# Designing a nanobody against a DUF6883 domain

The target is a DUF6883 domain-containing protein from Cyanophyceae.

Target sequence: MKLPYGDQADVKQITDKLQTYSLSLTHPNGKHKARLFRAKLGITINNQDFLITKLREVAAHYKNFELTNSDQYGERYVAVFPMTTTVGTAQILSAWIIRPGETYPRLTSVYPIRN

Starting nanobody, numbered sequentially along the chain: QVQLVESGGGLVQPGGSLRLSCAASGSTFSDKFMGWYRQAPGKQRELVAHINSRGNTYYADSVKGRFTISRDNAKNTVYLQMNSLKPEDTAVYYCNELYGPGGGDFDPEDIYVLSWGQGTQVTVSS

Predicted complex (target, then binder):
């Protein structure tokens, strides 16, 4: 399925999530994801626009989202998509939430996975 | 991939206590978040509590102060101690393997459920 309201994903919300957590090499407990992005794809905060652009494209157009759970915090969706850079290729898990009463998705988690 | 088996549910009077257990197998338990959801009849699933691999915890407001989550990595087991039980705690309780953002951040919006147990019934009735 497509992500509901996926074309309404906010670039600032995505950027803030990447900078504070998923790409932060200085976060004492979040740095594992940042290291994976650097090691597998060469993605860091310094070139994050490539990942931001891909995430917006996926949110708006990707057709293989799955509604994984609904709870008091909202409807939760996941998509796994391939990403290739000059450093390598990885499968990227992206998780999103739509809060009750909102008409746009929020990025909650993103990281490279390994088979 | 992972199997989760809950136990310890049952019938209890208001104000009573129960301890739920969840045994995990087939995964790298020690590096995962573990948690509990519950679902009452006709109600939405509710995230109750979770605990990361380092022992840091989160509780929903509805159970904070009454429930305690803990884990035993040597036994691949997570526990939910439920005290001061109320009729509104009546639900099927599910153990979960979770993925979180890591780093001690426990924002409940940021978790991703990897697996579900089959559930154990808790009934709080006089």
């Amino acid at each position: 399925m497509k992500l509901p309201y996926g074309d309404q994903a906010d670039v600032k919300q995505i950027t803030d999530k990447l900078q504070t957590y998923s790409l932060s090499l200085t976060h004492p407990n979040g740095k594992h994801k940042a290291r994976l992005f650097r090691a597998k794809l060469g993605i860091t905060i310094n070139n994050q626009d490539f990942l931001i652009t891909k995430l917006r494209e996926v949110a708006a157009h990707y057709k293989n989202f799955e509604l994984t759970n609904s709870d008091q915090y909202g409807e939760r969706y996941v998509a796994v998509f391939p990403m290739t850079t000059t450093v390598g290729t990885a499968q990227i898990l992206s998780a999103w939430i739509i809060r009750p009463g909102e008409t746009y998705p929020r990025l909650t988690s993103v990281y490279p996975i390994r088979n | 991939q992972v199997q989760l088996v809950e136990s310890g549910g049952g019938l209890v009077q208001p104000g009573g206590s129960l301890r739920l257990s969840c045994a995990a197998s087939g995964s790298t338990f020690s590096d995962k978040f573990m948690g509990w959801y519950r679902q009452a009849p006709g109600k939405q699933r509710e995230l109750v509590a979770h605990i990361n691999s380092r022992g840091n915890t989160y509780y929903a407001d509805s159970v904070k102060g009454r429930f305690t989550i803990s884990r035993d990595n040597a036994k691949n087991t997570v526990y939910l101690q439920m005290n001061s039980l109320k009729p509104e705690d009546t639900a099927v309780y599910y153990c979960n393997e979770l993925y979180g953002p890591g780093g001690g951040d426990f924002d409940p919006e940021d978790i991703y459920v990897l697996s579900w147990g089959q559930g154990t019934q808790v009934t709080v009735s006089s």

Every structure and binding outcome here is a computer prediction, not a measurement.

## CDR3 and the target's strands

Problem: How does the starting nanobody respond to Pro101Ile, Pro108Tyr and Tyr112Val, all in CDR3?

Solution: The variant ranks lower, so the start remains the working design. Originally, Pro101 rests against the target's Tyr21, Pro108 against its Tyr73, and Tyr112 on its strand residues Thr68, Val78 and Leu93. The variant has no reliable placement, so its contacts cannot show which mutation is responsible.

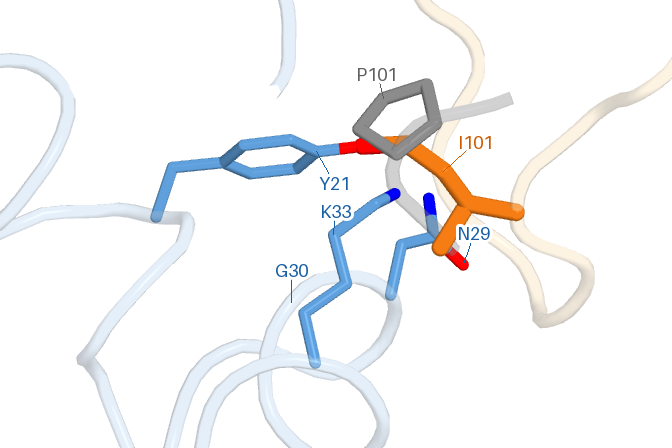
Pro101Ile near target Tyr21, Asn29 and Lys33, with the old side chain gray, the new one orange and target residues blue. Each close-up shows one of several predicted models, with close polar atoms joined by dashes; the discussion ignores those that don't recur across predictions.

Problem: What do Gly102Asn and Pro108Gly do in CDR3?

Solution: Binding is predicted to be weaker, and both are dropped. The nanobody docks differently. Pro108 lies against target Tyr73 and hydrogen-bonds through its backbone to target Arg76, whereas Gly108 bonds to target Lys17. Asn102 finds no lasting partner. Trading rigid proline for flexible glycine may loosen the loop.

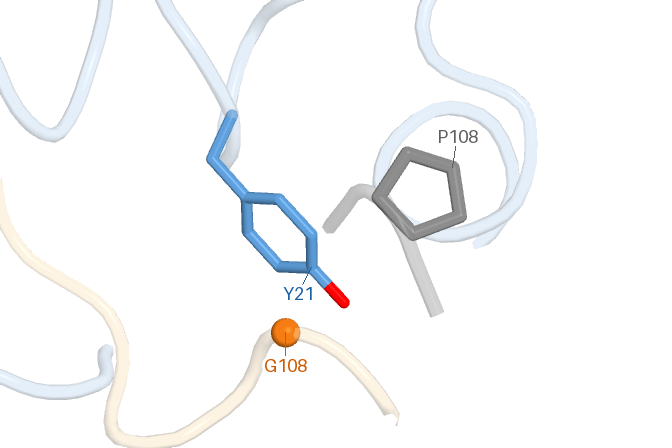
Pro108Gly near target Tyr21, with the old binder laid onto the new pose.

Problem: What follows from Tyr58Ile in CDR2 with Gly104Tyr and Glu109Met in CDR3?

Solution: This variant ranks far lower and is discarded. Isoleucine cannot make Tyr58's hydrogen bond to target Tyr73, and uncharged methionine cannot make Glu109's salt bridge to target Arg99. Either loss could matter, as could bulk at 104, but the modelled pose is too uncertain to tell.

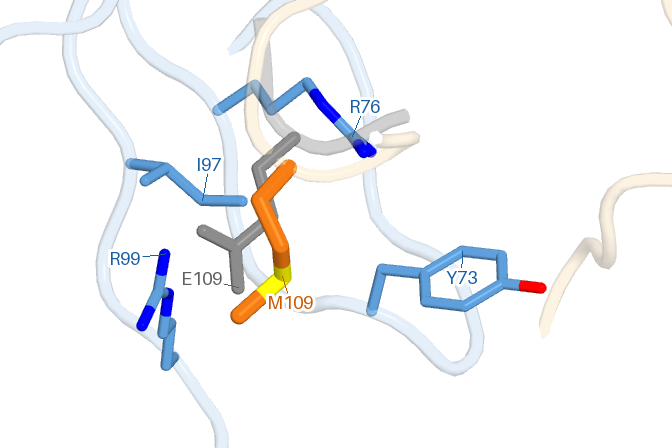
Glu109Met with target Tyr73, Arg76, Ile97 and Arg99.

Problem: How do the CDR3 mutations Phe106Leu and Tyr112Phe fare?

Solution: The variant is predicted to bind more tightly and becomes the working design. Neither residue at 106 holds on to the target. Phe112 keeps the contact with target Val78 and Leu93 while leaving Thr68. Removing the hydroxyl plausibly suits this nonpolar patch, though Leu106 may contribute indirectly.

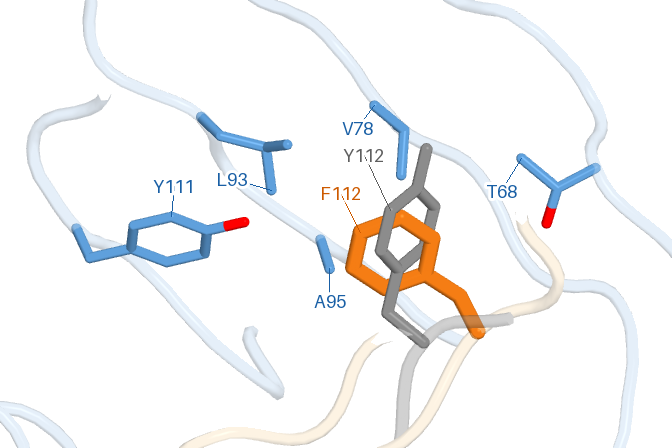
Tyr112Phe with target Thr68, Val78, Leu93 and Ala95.

Problem: What happens when Pro108Gly is paired with Val113Leu, further along CDR3?

Solution: Predicted binding is much weaker, and the working design stands. Pro108 had anchored the loop at target Tyr73 and Arg76, and Val113 had only grazed target Asn69. No dependable pose emerges for the variant. Glycine at 108 again accompanies a setback, consistent with a need for stiffness there.

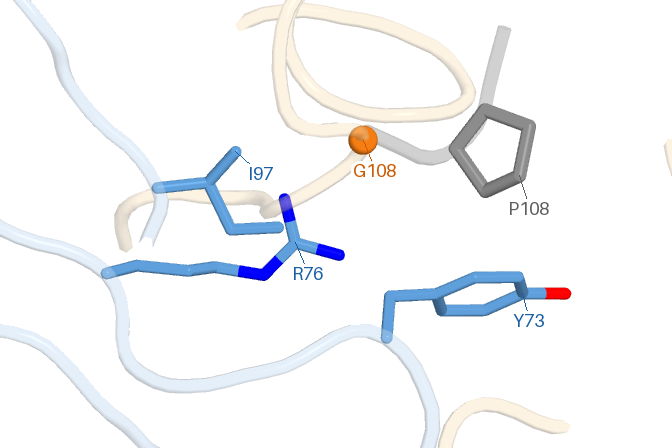
Pro108Gly near target Tyr73, Arg76 and Ile97, with the variant laid onto the earlier design's pose.

## CDR3 and the target's helical side

Problem: What is the effect of Pro101Asp and Asp110His, which move a negative charge along CDR3?

Solution: The variant ranks higher, and both mutations are carried forward. Pro101 had come to touch the target only lightly. Asp101 hydrogen-bonds to target Tyr21 and Ser109 and forms a salt bridge with the helical Lys33. His110 gives up Asp110's salt bridge to target Lys17 and sits against target Thr108. The backbone of Val113 also gains a bond to target Asn69. A carboxylate seems well suited to the lysine and hydroxyls around position 101, although the two mutations share the credit.

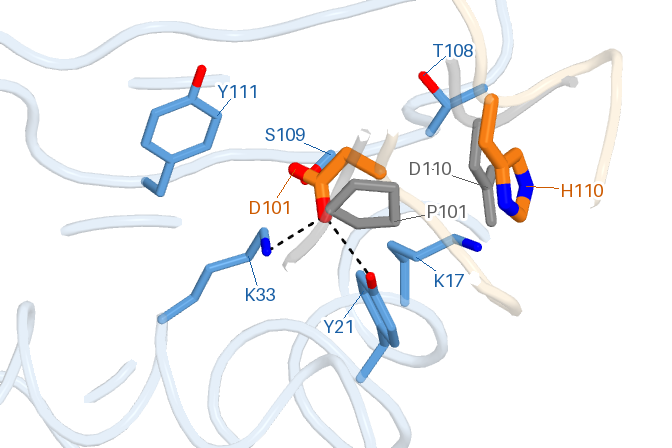
Pro101Asp and Asp110His with target Lys17, Tyr21, Lys33, Thr108 and Ser109.

Problem: How do two small enlargements in CDR3, Gly103Ser and Val113Ile, turn out?

Solution: They are predicted to weaken binding and are not kept. Ser103 reaches target Asn29, and Ile113 holds target Asn69 just as valine does. However, Asp101 loses its hydrogen bond to target Ser109 and Phe112 leaves target Arg76, suggesting a cost paid elsewhere along the loop.

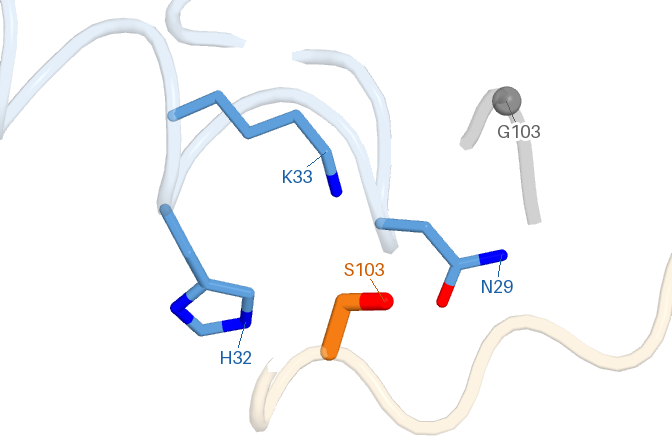
Gly103Ser near target Asn29, His32 and Lys33, with the old binder laid onto the new pose.

Problem: What comes of Glu109Asp and Phe112Tyr in CDR3?

Solution: The variant ranks below the working design, which is retained. Asp109 preserves the salt bridge to target Arg99. Tyr112 keeps target Thr68 and Val78 but loses phenylalanine's contacts with Arg76, Leu93 and Ala95, and Val113's backbone bond to target Asn69 disappears. The hydroxyl is the likelier culprit, since it may keep the ring from settling onto the nonpolar patch.

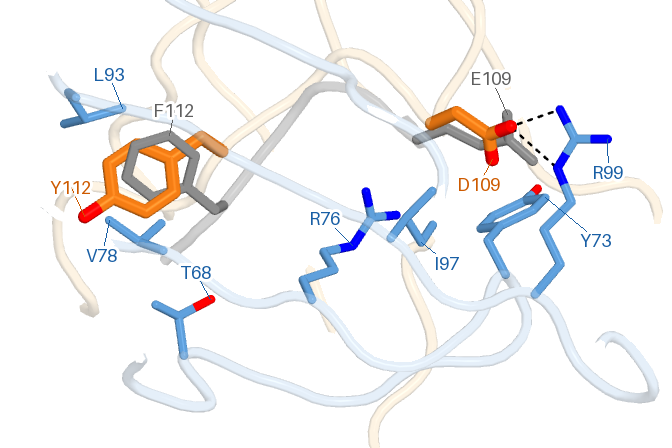
Phe112Tyr and Glu109Asp with target Thr68, Arg76, Val78, Leu93 and Arg99.

Problem: How does the design respond to Asn52Asp in CDR2 and Gly103Gln in CDR3?

Solution: Tighter binding is predicted, making this the working design. Position 52 has no stable target contact either way. Where Gly103 merely skims the target, Gln103 makes a backbone hydrogen bond to its Asn29. Asp101 gains a salt bridge to target Lys17, and Tyr99 switches its hydrogen bonding from target Tyr111 to Lys33 and Ser109. The gain may reflect a better-seated loop.

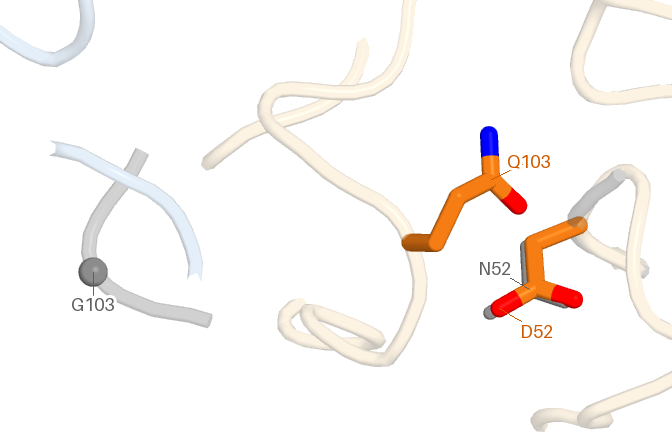
Gly103Gln and Asn52Asp, with the old binder laid onto the new pose and no target residue close enough to draw.

## The interface rim and the framework

Problem: What do Arg54Asp in CDR2 and Leu106Phe in CDR3 do together?

Solution: The variant ranks much lower and is set aside. Neither position engages the target before or after, so direct contacts do not explain the drop. Further away, framework residues Tyr37 and Gln44 lose their hydrogen bonds to target Asp71, which hints at a shift of the whole nanobody.

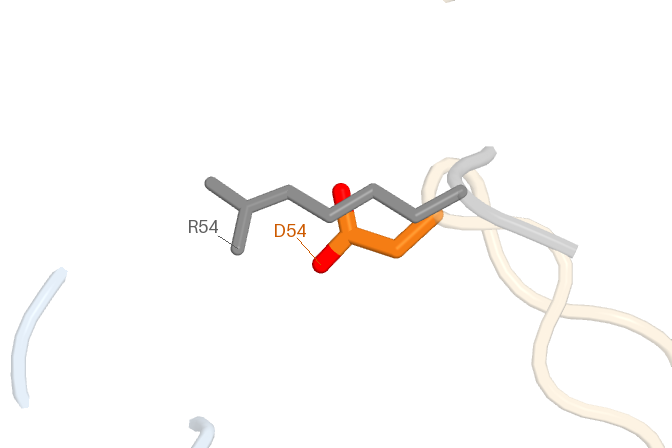
Arg54Asp, with the old binder laid onto the new pose and no target residue close enough to draw.

Problem: What results from Gly104Ala, Phe112Trp and Val113Leu in CDR3?

Solution: The nanobody is predicted to bind far more weakly, and none is adopted. Phe112 had covered target Thr68, Arg76, Val78, Leu93 and Ala95, with Val113 holding target Asn69. Tryptophan may be too large for that site, but Leu113 has also appeared in an earlier setback, and the variant's placement is too unsure to separate the causes.

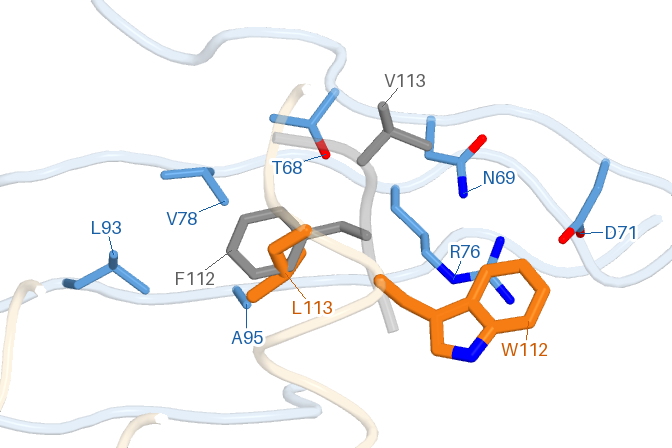
Phe112Trp and Val113Leu with target Thr68, Asn69, Val78, Leu93 and Ala95.

Problem: How does Tyr58Phe in CDR2 fare alongside Gly104Tyr and Pro108Val in CDR3?

Solution: A far lower ranking leaves the working design unchanged. Phe58 still touches target Tyr73 but lacks the hydroxyl to hydrogen-bond with it. Val108 keeps proline's contacts, while Tyr104 adds bulk without finding a partner. Asp101 also loses target Lys17, and Gln103 loses target Asn29. Both the missing hydroxyl and a disturbed loop are plausible causes.

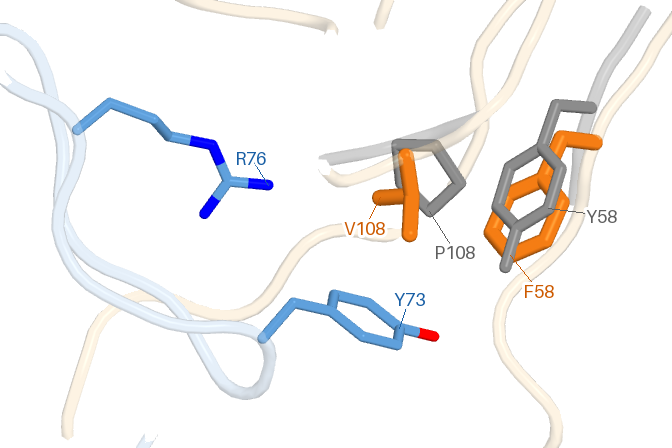
Pro108Val and Tyr58Phe with target Tyr73 and Arg76.

Problem: What happens with Arg54Asp in CDR2 and Leu98Pro at the base of CDR3?

Solution: Predicted binding weakens sharply, so the pair is dropped. Neither site makes a lasting target contact, yet framework Tyr37 loses its hydrogen bonds to target Asn69 and Asp71. Proline restricts the backbone and might distort the base of the loop, though this variant cannot isolate that effect.

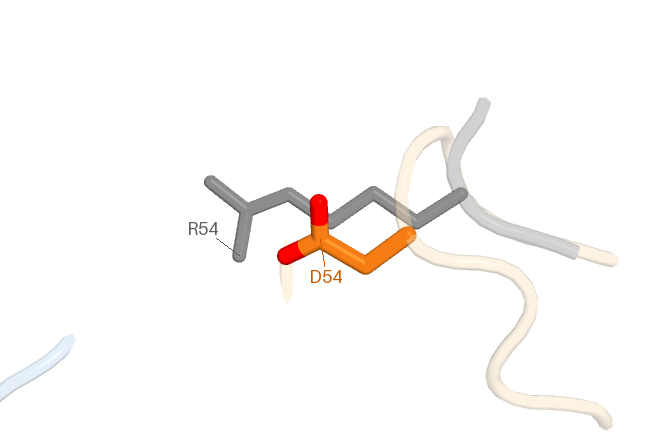
Arg54Asp, with no target residue close enough to draw.

Problem: What is the outcome of Phe33Gln in CDR1, Arg54Asp in CDR2 and Tyr99Gly in CDR3?

Solution: The variant ranks higher, and all three enter the working design. Binder positions 33 and 54 stay clear of the target. Gly99 abandons tyrosine's hydrogen bonds to target Lys33 and Ser109 and its contact with target Tyr111. Asp101 now lies against Ser109 and Tyr111, bonding to Ser109 through its backbone and giving up Lys33. Removing the ring may let the loop settle closer. Asp54 is evidently tolerated here, so it cannot by itself account for the earlier drops.

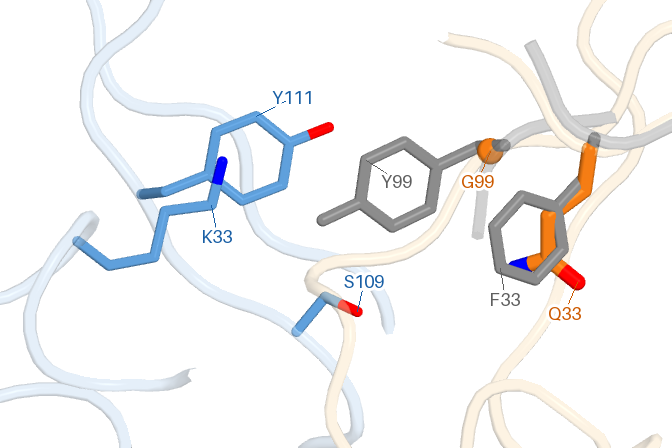
Tyr99Gly and Phe33Gln with target Lys33, Ser109 and Tyr111.

## Polar contacts along CDR3 and CDR2

Problem: What do Gln103Gly, Leu106Phe and Glu109Asp do in CDR3?

Solution: The variant ranks about level with the working design, which stays. Gly103 forfeits the hydrogen bonds that Gln103 now makes to target Lys17 and Tyr21, but Asp101 regains its salt bridge to target Lys33, perhaps in compensation. Phe106 remains off the target. Asp109 still pairs with target Arg99, suggesting that either acid can serve.

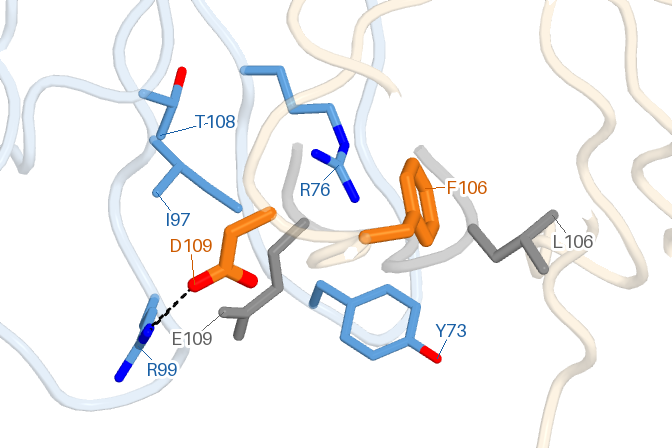
Glu109Asp and Leu106Phe with target Tyr73, Arg76, Ile97 and Arg99.

Problem: How do His110Ser and Val113Thr, two hydroxyl side chains in CDR3, perform?

Solution: Much weaker binding is predicted, and neither is kept. Ser110 stays against target Thr108 and even hydrogen-bonds to its backbone. Thr113, however, loses valine's hold on target Asn69, and Asp101 loses its salt bridge to target Lys17. Threonine resembles valine in shape, so its polarity may be the difficulty, although Ser110 could also shift the loop.

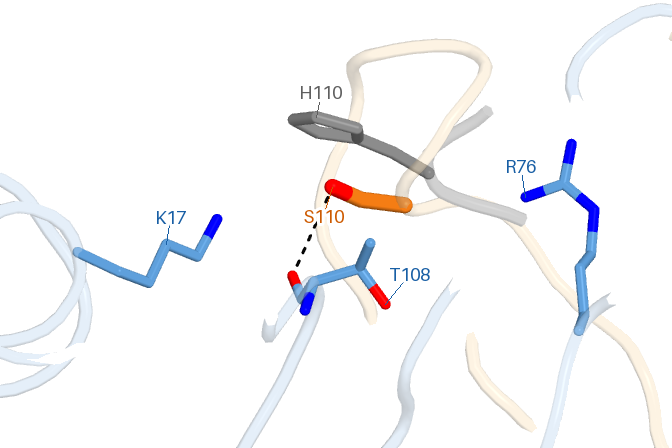
His110Ser with target Lys17, Arg76 and Thr108.

Problem: What follows from Tyr58Val in CDR2 and Asp101Tyr in CDR3?

Solution: The variant falls far down the ranking and is discarded. Val58 no longer reaches target Tyr73. Tyr101 only brushes target Lys33, losing aspartate's links to Lys17, Tyr21, Ser109 and Tyr111, and Gln103 lets go of the target too. A bulky neutral ring seems a poor substitute for a small acid among lysines.

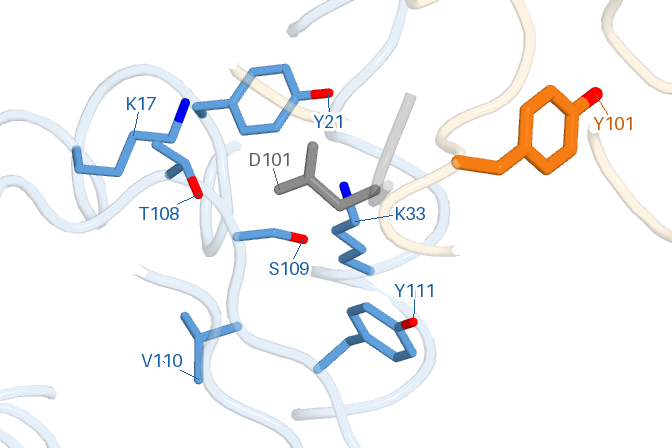
Asp101Tyr with target Lys17, Tyr21, Lys33, Ser109 and Tyr111.

Problem: What is the effect of Tyr58Leu in CDR2 with Asp101Lys and Phe112Tyr in CDR3?

Solution: This variant is predicted to bind far more weakly, so the working design holds. Leu58 loses the hydrogen bond to target Tyr73. Lys101 keeps none of aspartate's contacts, plausibly because the target's Lys17 and Lys33 repel it. Tyr112 retains target Val78, Leu93 and Ala95, making the other two mutations the stronger suspects.

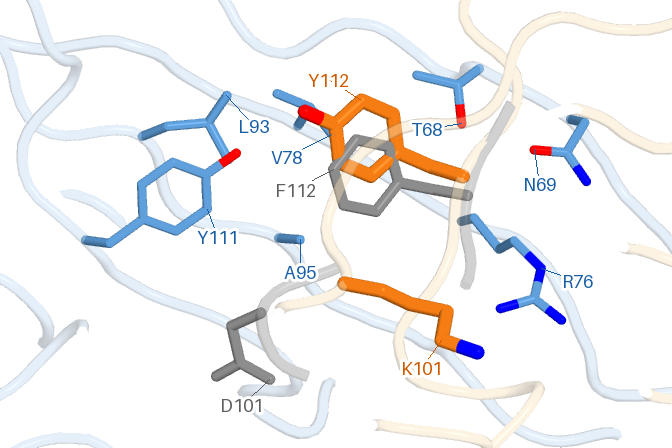
Phe112Tyr and Asp101Lys with target Thr68, Val78, Leu93, Ala95 and Tyr111.

## What this target wants from a binder

The best design carries Phe33Gln, Asn52Asp, Arg54Asp, Tyr99Gly, Pro101Asp, Gly103Gln, Phe106Leu, Asp110His and Tyr112Phe. It ranks far above the start, and its interface is modelled with confidence.

Final sequence: QVQLVESGGGLVQPGGSLRLSCAASGSTFSDKQMGWYRQAPGKQRELVAHIDSDGNTYYADSVKGRFTISRDNAKNTVYLQMNSLKPEDTAVYYCNELGGDGQGDLDPEHIFVLSWGQGTQVTVSS

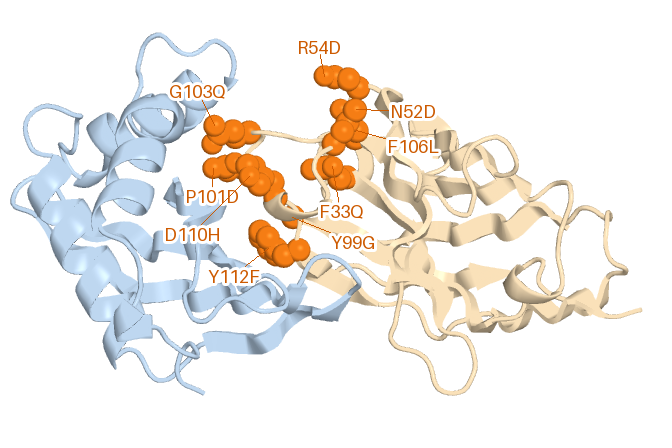
The final complex, with the target pale blue, the binder pale orange and side chains that differ from the start as orange spheres.

Because the mutations come in groups, these preferences are inferences. On the target's helical side, the predictions favor a small acid at binder position 101, meeting target Lys17, Tyr21 and Ser109, with room left by Gly99. Gln103 adds hydrogen bonds but appears less essential.

On the target's strands, they favor Phe112 over the nonpolar Val78, Leu93 and Ala95, Val113 against Asn69, and His110 against Thr108. An acid at binder position 109 pairs with target Arg99, while the backbones of Pro108 and Ile111 hold target Arg76. Tyr58 offers its hydroxyl to target Tyr73, and framework residues Tyr37, Gln44 and Leu47 secure the target's stretch from Asn69 to Tyr73.

The predictions argue against a positive or bulky residue at binder position 101, glycine at 108, and replacing Tyr58, Gly104, Phe112 or Val113 with any of the alternatives tried. They also warn against changes that pull the framework away from target Asp71, even when the mutated residues never touch the target.